The binder covers a stretch of target surface where helices meet loops and neighbouring strands, mixing charged side chains with nonpolar ones and exposed backbone. The target is a cyclic nucleotide-binding domain-containing protein from Streptomyces, possibly a single domain of it. All structures and binding effects here are predicted by a model, and none is an experimental finding.

Target sequence: MIRADYALSDNPVVLREQVRVNLRKADLLTLCYSCFGGDLRLTVNEVDFSIVTGGGVQILDFAVEFYTAGRAIASGKNAKIEFAGMADEIYLVLSGAAVTVSCSYADGDAQIPKEEVVAVSREFLRKVLADLESRYPDLKKNENVKKMHYWA

Starting minibinder, 67 residues: FKFNLEAKTVEELREKLDEEAEYVRKNNVDKEEIRKDLKEYFKGRGGSITDEMRSAVFEFVRRVSEQ

Co-folded model of the target and the binder:
Amino acid sequence: MIRADYALSDNPVVLREQVRVNLRKADLLTLCYSCFGGDLRLTVNEVDFSIVTGGGVQILDFAVEFYTAGRAIASGKNAKIEFAGMADEIYLVLSGAAVTVSCSYADGDAQIPKEEVVAVSREFLRKVLADLESRYPDLKKNENVKKMHYWA
Amino acid sequence: FKFNLEAKTVEELREKLDEEAEYVRKNNVDKEEIRKDLKEYFKGRGGSITDEMRSAVFEFVRRVSEQ
């Protein structure tokens, strides 16, 4: 079972570049790389893949990468999730109807149904988009964000 | 396209980022390629990059995206 959750940072140091961004017009590169720092809480069958550094994970970027990985898995391919601004990676290796999840920054792996990877990756992106638009209403008018709702 | 961002100081890095920003602007570099190349850069240098250097790269991203 995948449990994916996150917390956005309020720390002014983490938000330094974000406060200079025009969220209504920013492109995906800016939204993924320079905005929405936070902590990721991620467990797969009790194996802990969380990254809790006080805001070091670019949360929208992770949501987009996770969604993209889920699409690759759905199409019968292995996938990799790469984090913006850091060297960490999560590996998804497809074997029949199961996916083995491991990473570059913690010990252990876990095996789960591929349908769960596909479903949770979509659900996580939907939740992140809704939460971000609630917290930052200008994103509701951003065409690049609007396009992402069509994905999920 | 690959960024040449090897630098020992944040000052050197900023100089290289200014050069890369001009290249991106003049050549209309695809934003998805920029995103991919930056992830490869951090992958190769993760433990050796300081918070100040990371911030400089994030500032670069904002600048090239808003030009």

Swaps are always in the binder. Each mutant is made from, and compared with, the baseline, meaning the best design so far.

Q: What happens with F42L and E59D?

A: The modelled interface deteriorates. In the baseline, F42 on binder helix 2 rests against target Y33, G85 and M86, while E59 on helix 3 lies against the like-charged target E17. Both replacements are smaller, and the mutant cannot be placed reliably, so neither swap can be singled out.

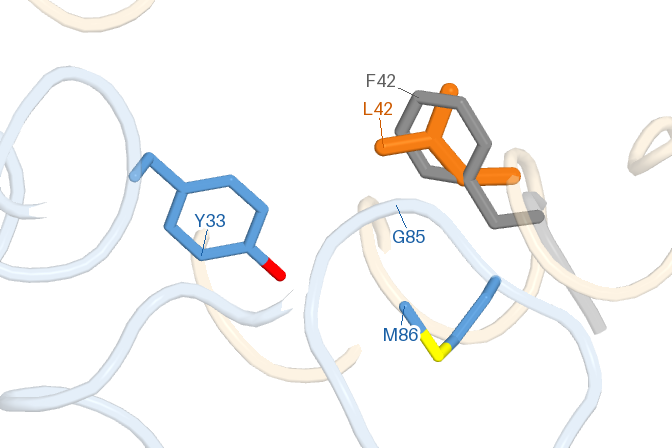
F42L near target Y33, G85 and M86, with the old side chain gray, the new one orange and target residues blue. In every panel, a dashed line is a polar contact in that particular model; the discussion ignores those that don't recur across predictions.

Q: How about K31Y with F42Q?

A: This mutant is less likely to bind, by the model, and its position is uncertain. K31 on helix 2 touches target L29 and forms a salt bridge with D27, which neutral tyrosine cannot do. Glutamine replaces the nonpolar ring at 42 with a polar amide. Either change could matter.

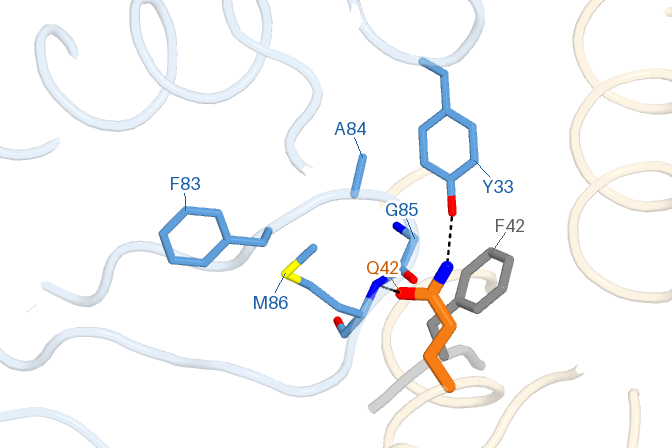
F42Q beside target Y33, G85 and M86.

Q: What do R62D and E66L do on helix 3?

A: The prediction hardly moves. R62 gives up its salt bridge to target E17 and its contacts with R20 and V21, while D62 hydrogen-bonds to target S34. E66 only grazes the target, and L66 makes no lasting contact. New contacts from binder R35 and K43 may offset the losses. The baseline stays.

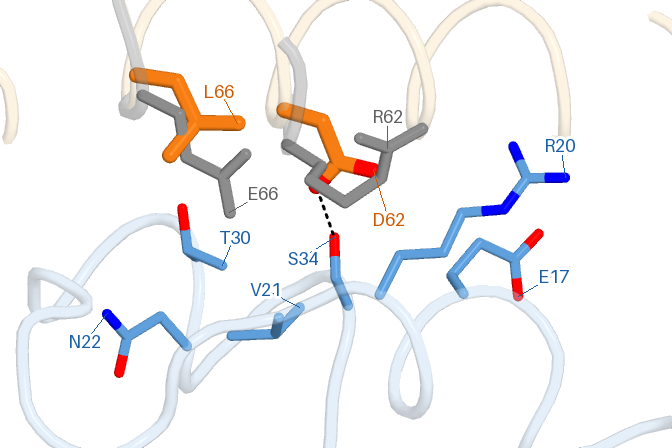
R62D and E66L with target E17, R20, V21 and S34.

Q: And K39L with S65A?

A: Predicted binding is about the same, so neither is kept. K39 on helix 2 forms salt bridges with target D61 and E65 and a hydrogen bond to the E82 backbone; leucine merely leans on E82. On helix 3, alanine loses the hydrogen bonds from S65 to target D27 and T30. The contacts do not explain this tolerance.

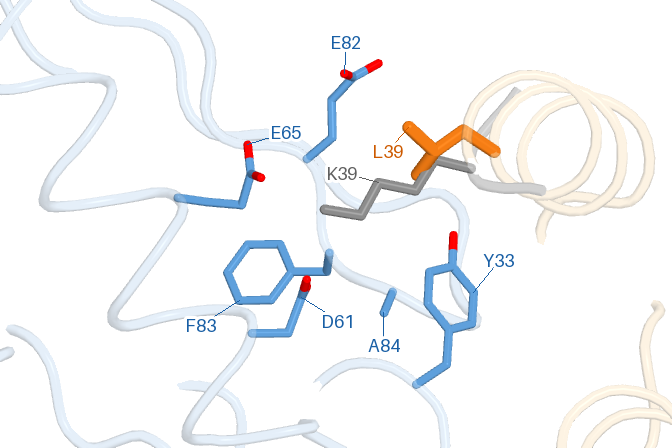
K39L among target Y33, D61, E65 and E82.

Q: What if F42Q is paired with E59Q?

A: The model finds binding less likely and settles on no clear arrangement. E59Q should ease repulsion from target E17, yet the pair still loses. Every mutant so far that replaces F42 fares worse, suggesting that its ring matters, although it is never changed alone.

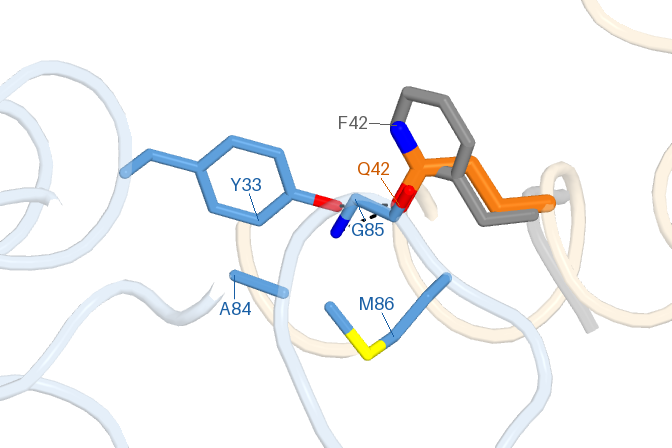
F42Q next to target Y33, A84, G85 and M86.

Q: How does R54Q fare alongside S65A?

A: The modelled interface gets worse, with no dependable placement. R54 on helix 3 hydrogen-bonds to the backbone of target G85, which the shorter glutamine may not reach. Since S65A was tolerated in another pairing, suspicion leans toward R54Q.

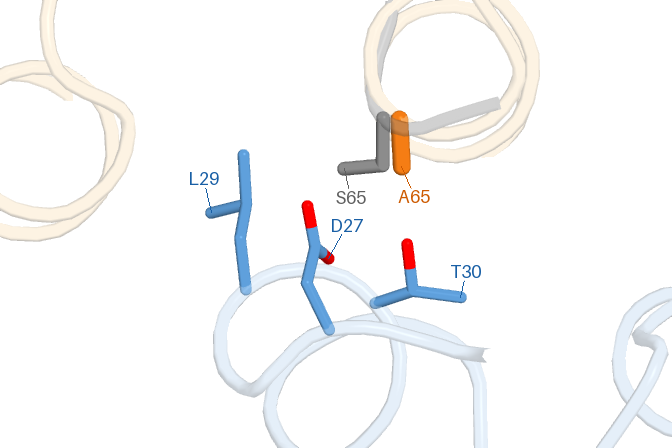
S65A near target D27, L29 and T30.

Q: What comes of R35D and K39R on helix 2?

A: The modelled interface improves greatly, and this becomes the baseline. Originally, R35 and K39 both form salt bridges with target D61 and E65. Now R39 holds those acids, keeps the hydrogen bond to the E82 backbone and adds one to Y33. D35 stays against target L29 and also hydrogen-bonds to Y33. One arginine may serve this acidic spot better than two crowded positive charges, but the swaps share the credit.

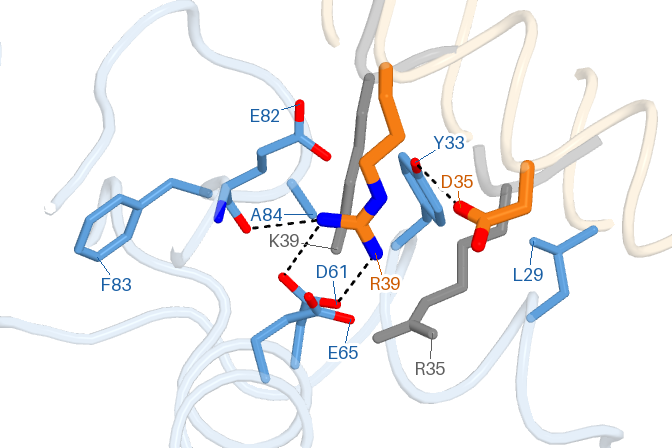
R35D and K39R with target L29, Y33, D61, E65 and E82.

Q: What does F58I do by itself?

A: Binding becomes far less likely, by the model, which cannot place the mutant with confidence. F58 on helix 3 nestles against target Y33, S34, Q58 and G85. Isoleucine is also hydrophobic, but its short, branched shape probably cannot fill the space of a flat ring.

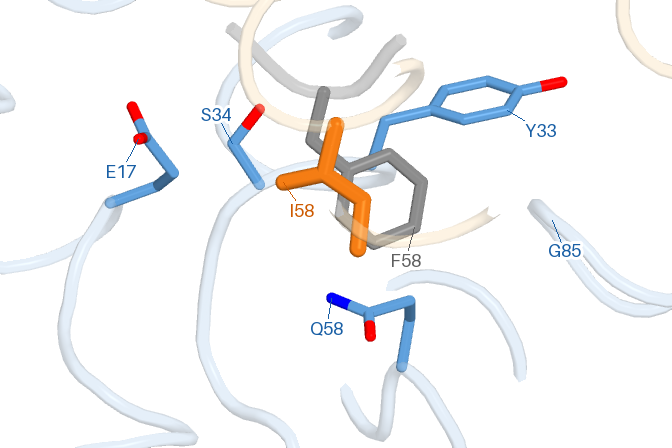
F58I among target Y33, S34, Q58 and G85.

Q: What about K43Y with E66Q?

A: The modelled interface deteriorates sharply. K43 on helix 2 forms salt bridges with target E82 and E89, despite the nearby positive K80. Tyrosine only rests against E89, and binder R39 loses its hydrogen bond to target Y33. Position 66 has little contact before or after, so the lost charge at 43 is the likelier cause.

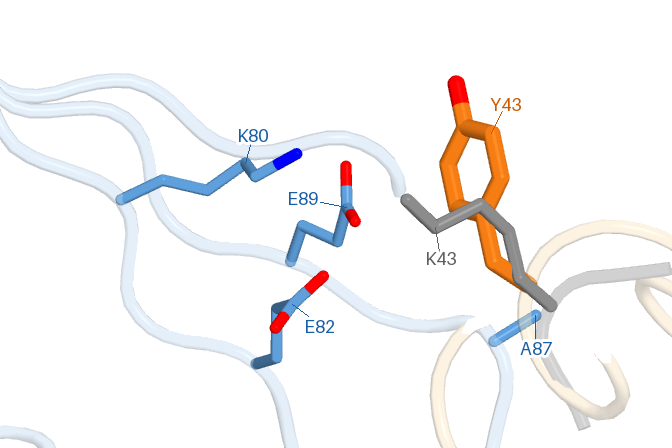
K43Y beside target K80, E82 and E89.

Q: How do D35E and R54F turn out?

A: Predicted binding is much poorer, and the pose is unresolved. In this baseline, R54 hydrogen-bonds to the backbone of target G56 and G85, which a phenyl ring cannot do. Lengthening D35 may also disturb its hydrogen bond to target Y33.

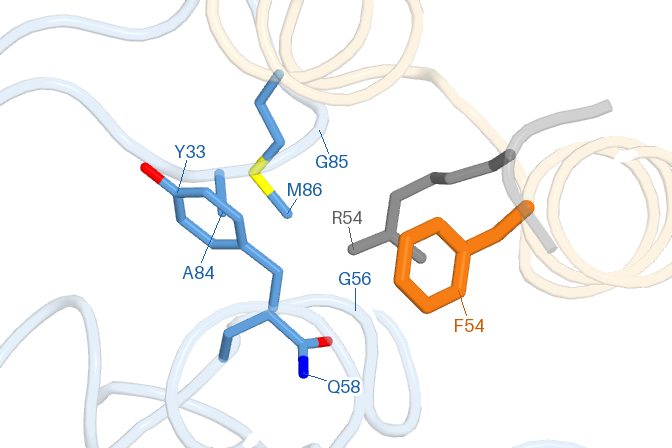
R54F near target G56, Q58 and G85.

Q: What follows from K43E and S55I?

A: The mutant is far less likely to bind, by the model, and has no trustworthy placement. Glutamate at 43 would face target E82 and E89, plausibly turning attraction into repulsion. S55 on helix 3 only brushes target R16 and E17, though a bulkier isoleucine could contribute too.

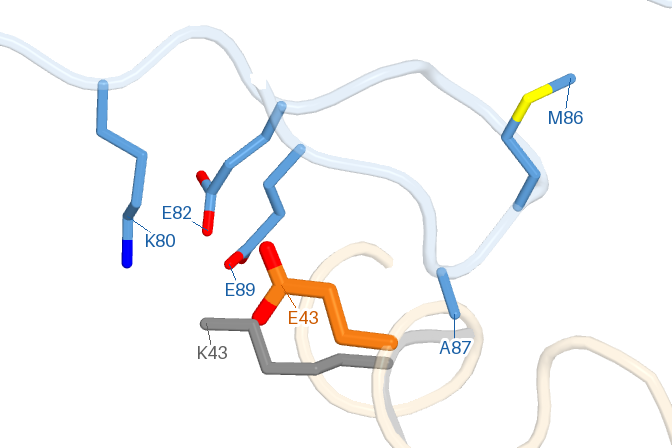
K43E laid onto the earlier design's pose, near target K80, E82 and E89.

Q: What is the effect of K8D in a loop and R45L on helix 2?

A: The modelled interface improves, and both are carried forward. Neither position holds a contact with the target, before or after. Elsewhere, binder D35 engages target Y33 more closely but approaches the like-charged E65, and R39 loses its hydrogen bond to Y33. These shifts do not clearly explain the gain.

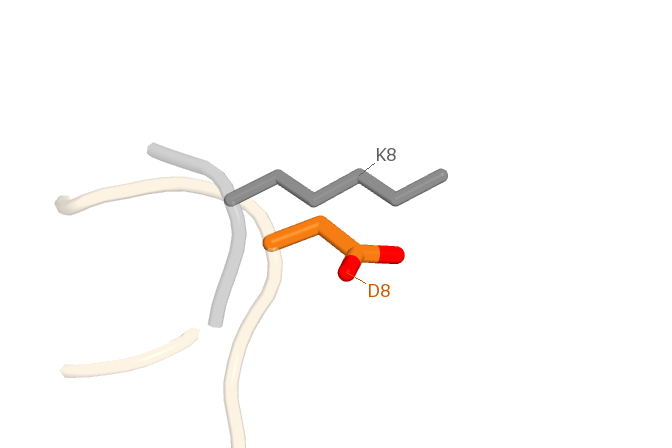
K8D, with no target residue close enough to draw.

Q: What happens with F58M and R62K?

A: The modelled interface suffers badly. Methionine touches only target E17, abandoning the ring's contacts with Y33, S34, Q58 and G85. Lysine keeps the charge at 62 but loses the E17 salt bridge and just skims target R20. Binder K31, D35 and I49 also lose contacts. The result fits a need for phenylalanine at 58, though R62K may add to it.

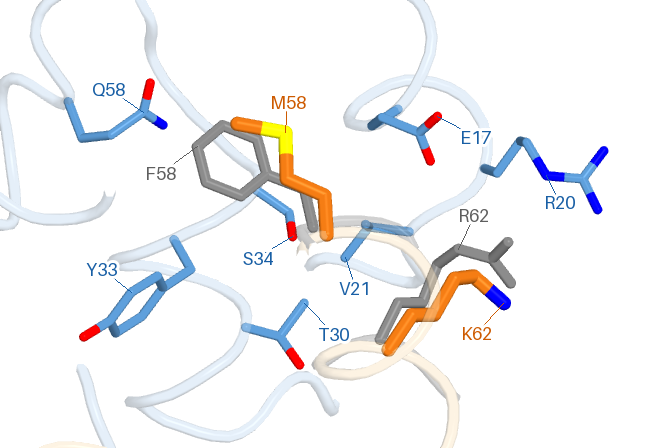
F58M and R62K with target E17, R20, Y33, S34 and Q58.

Q: And the loop swap G47S?

A: By the model, this mutant is more likely to bind, and it becomes the baseline. Neither residue stays in contact with the target. Serine may stiffen the loop, but the contacts offer no explanation.

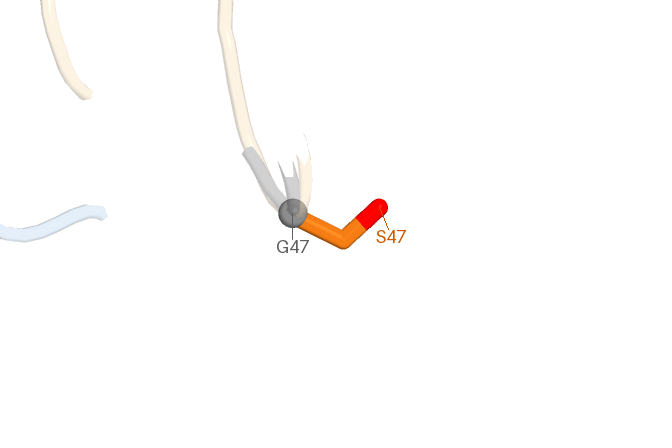
G47S, with no target residue near enough to show.

Q: What do T9S and M53V change?

A: The prediction is essentially level, and the baseline stands. Position 9 in a loop and position 53 on helix 3 make no sustained target contact in either form. Binder F42 loses touch with target M86 at no evident cost.

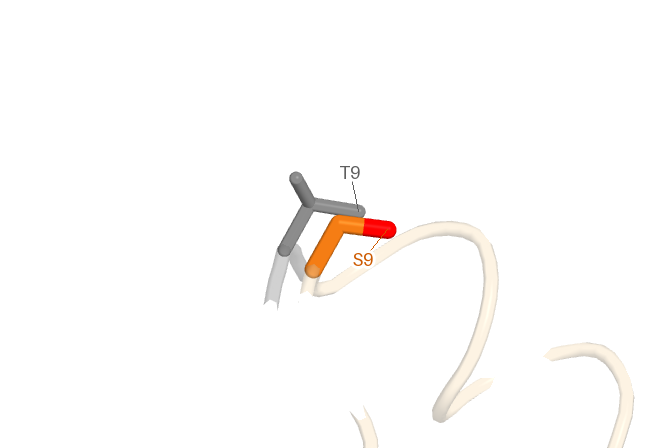
T9S, with no target residue within drawing range.

Q: How do L38W and F58Y fare?

A: The modelled interface deteriorates markedly. Tryptophan on helix 2 still lies against target Y33, as leucine did. Y58 keeps the phenylalanine's contacts and adds target E17, while binder R54 loses its hydrogen bond to the target G56 backbone. The extra bulk or the hydroxyl may strain the fit, but these modest contact changes hardly account for the drop.

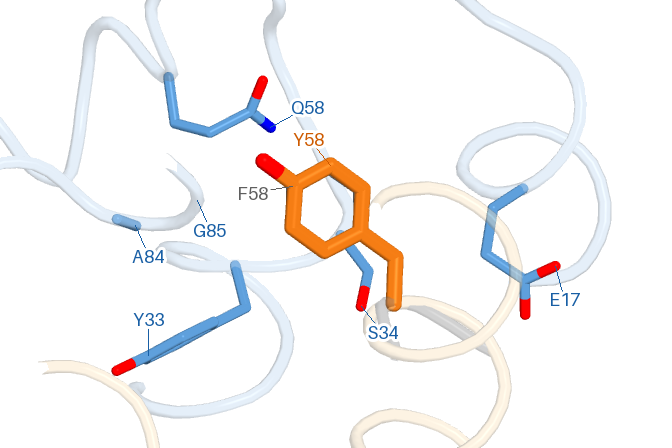
F58Y among target E17, Y33, S34, Q58 and G85.

Q: What does S55E do together with S65A?

A: Binding looks about as likely as before, by the model, so neither is adopted. E55 gains a salt bridge with target R16, while A65 gives up the hydrogen bonds to target D27 and T30. The effects may cancel, or both may be small.

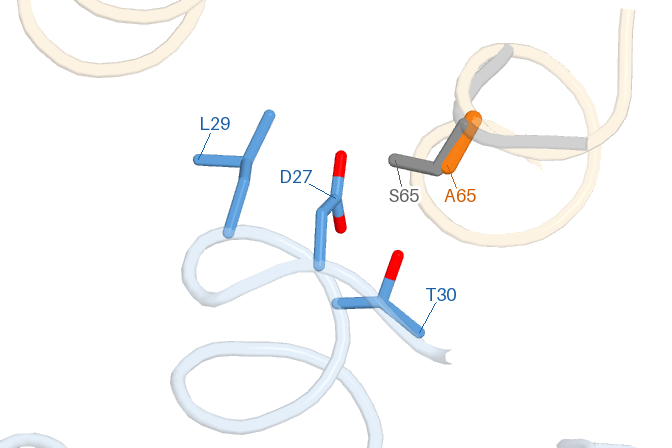
S65A beside target D27, L29 and T30.

The best design overall carries K8D, R35D, K39R, R45L and G47S. Its modelled interface is confident and far better than the starting one.

Final sequence: FKFNLEADTVEELREKLDEEAEYVRKNNVDKEEIDKDLREYFKGLGSSITDEMRSAVFEFVRRVSEQ

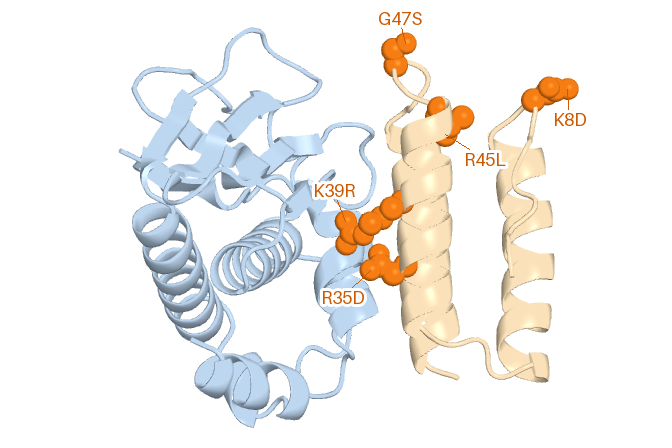
The final complex, with the target pale blue, the binder pale orange and side chains that differ from the start as orange spheres.

The predictions favor a binder that surrounds target L29, Y33 and the G85 loop with well-fitted nonpolar side chains. Phenylalanine at binder position 58 has the clearest support, with F42 also implicated and I34, L38 and V61 completing the patch. Around it, they favor the pairing of D35 against target Y33 with R39 toward target D61 and E65, a positive K43 facing target E82 and E89, and R54 reaching the backbone of target G56 and G85.

Binder positions 55, 62, 65 and 66 can each change in at least one pairing without predicted cost, and positions away from the interface can bring gains. The predictions argue against reshaping F58, shrinking F42, removing or reversing the charge at 43, and replacing the long hydrogen-bond donor at 54, though much of that evidence comes from paired swaps.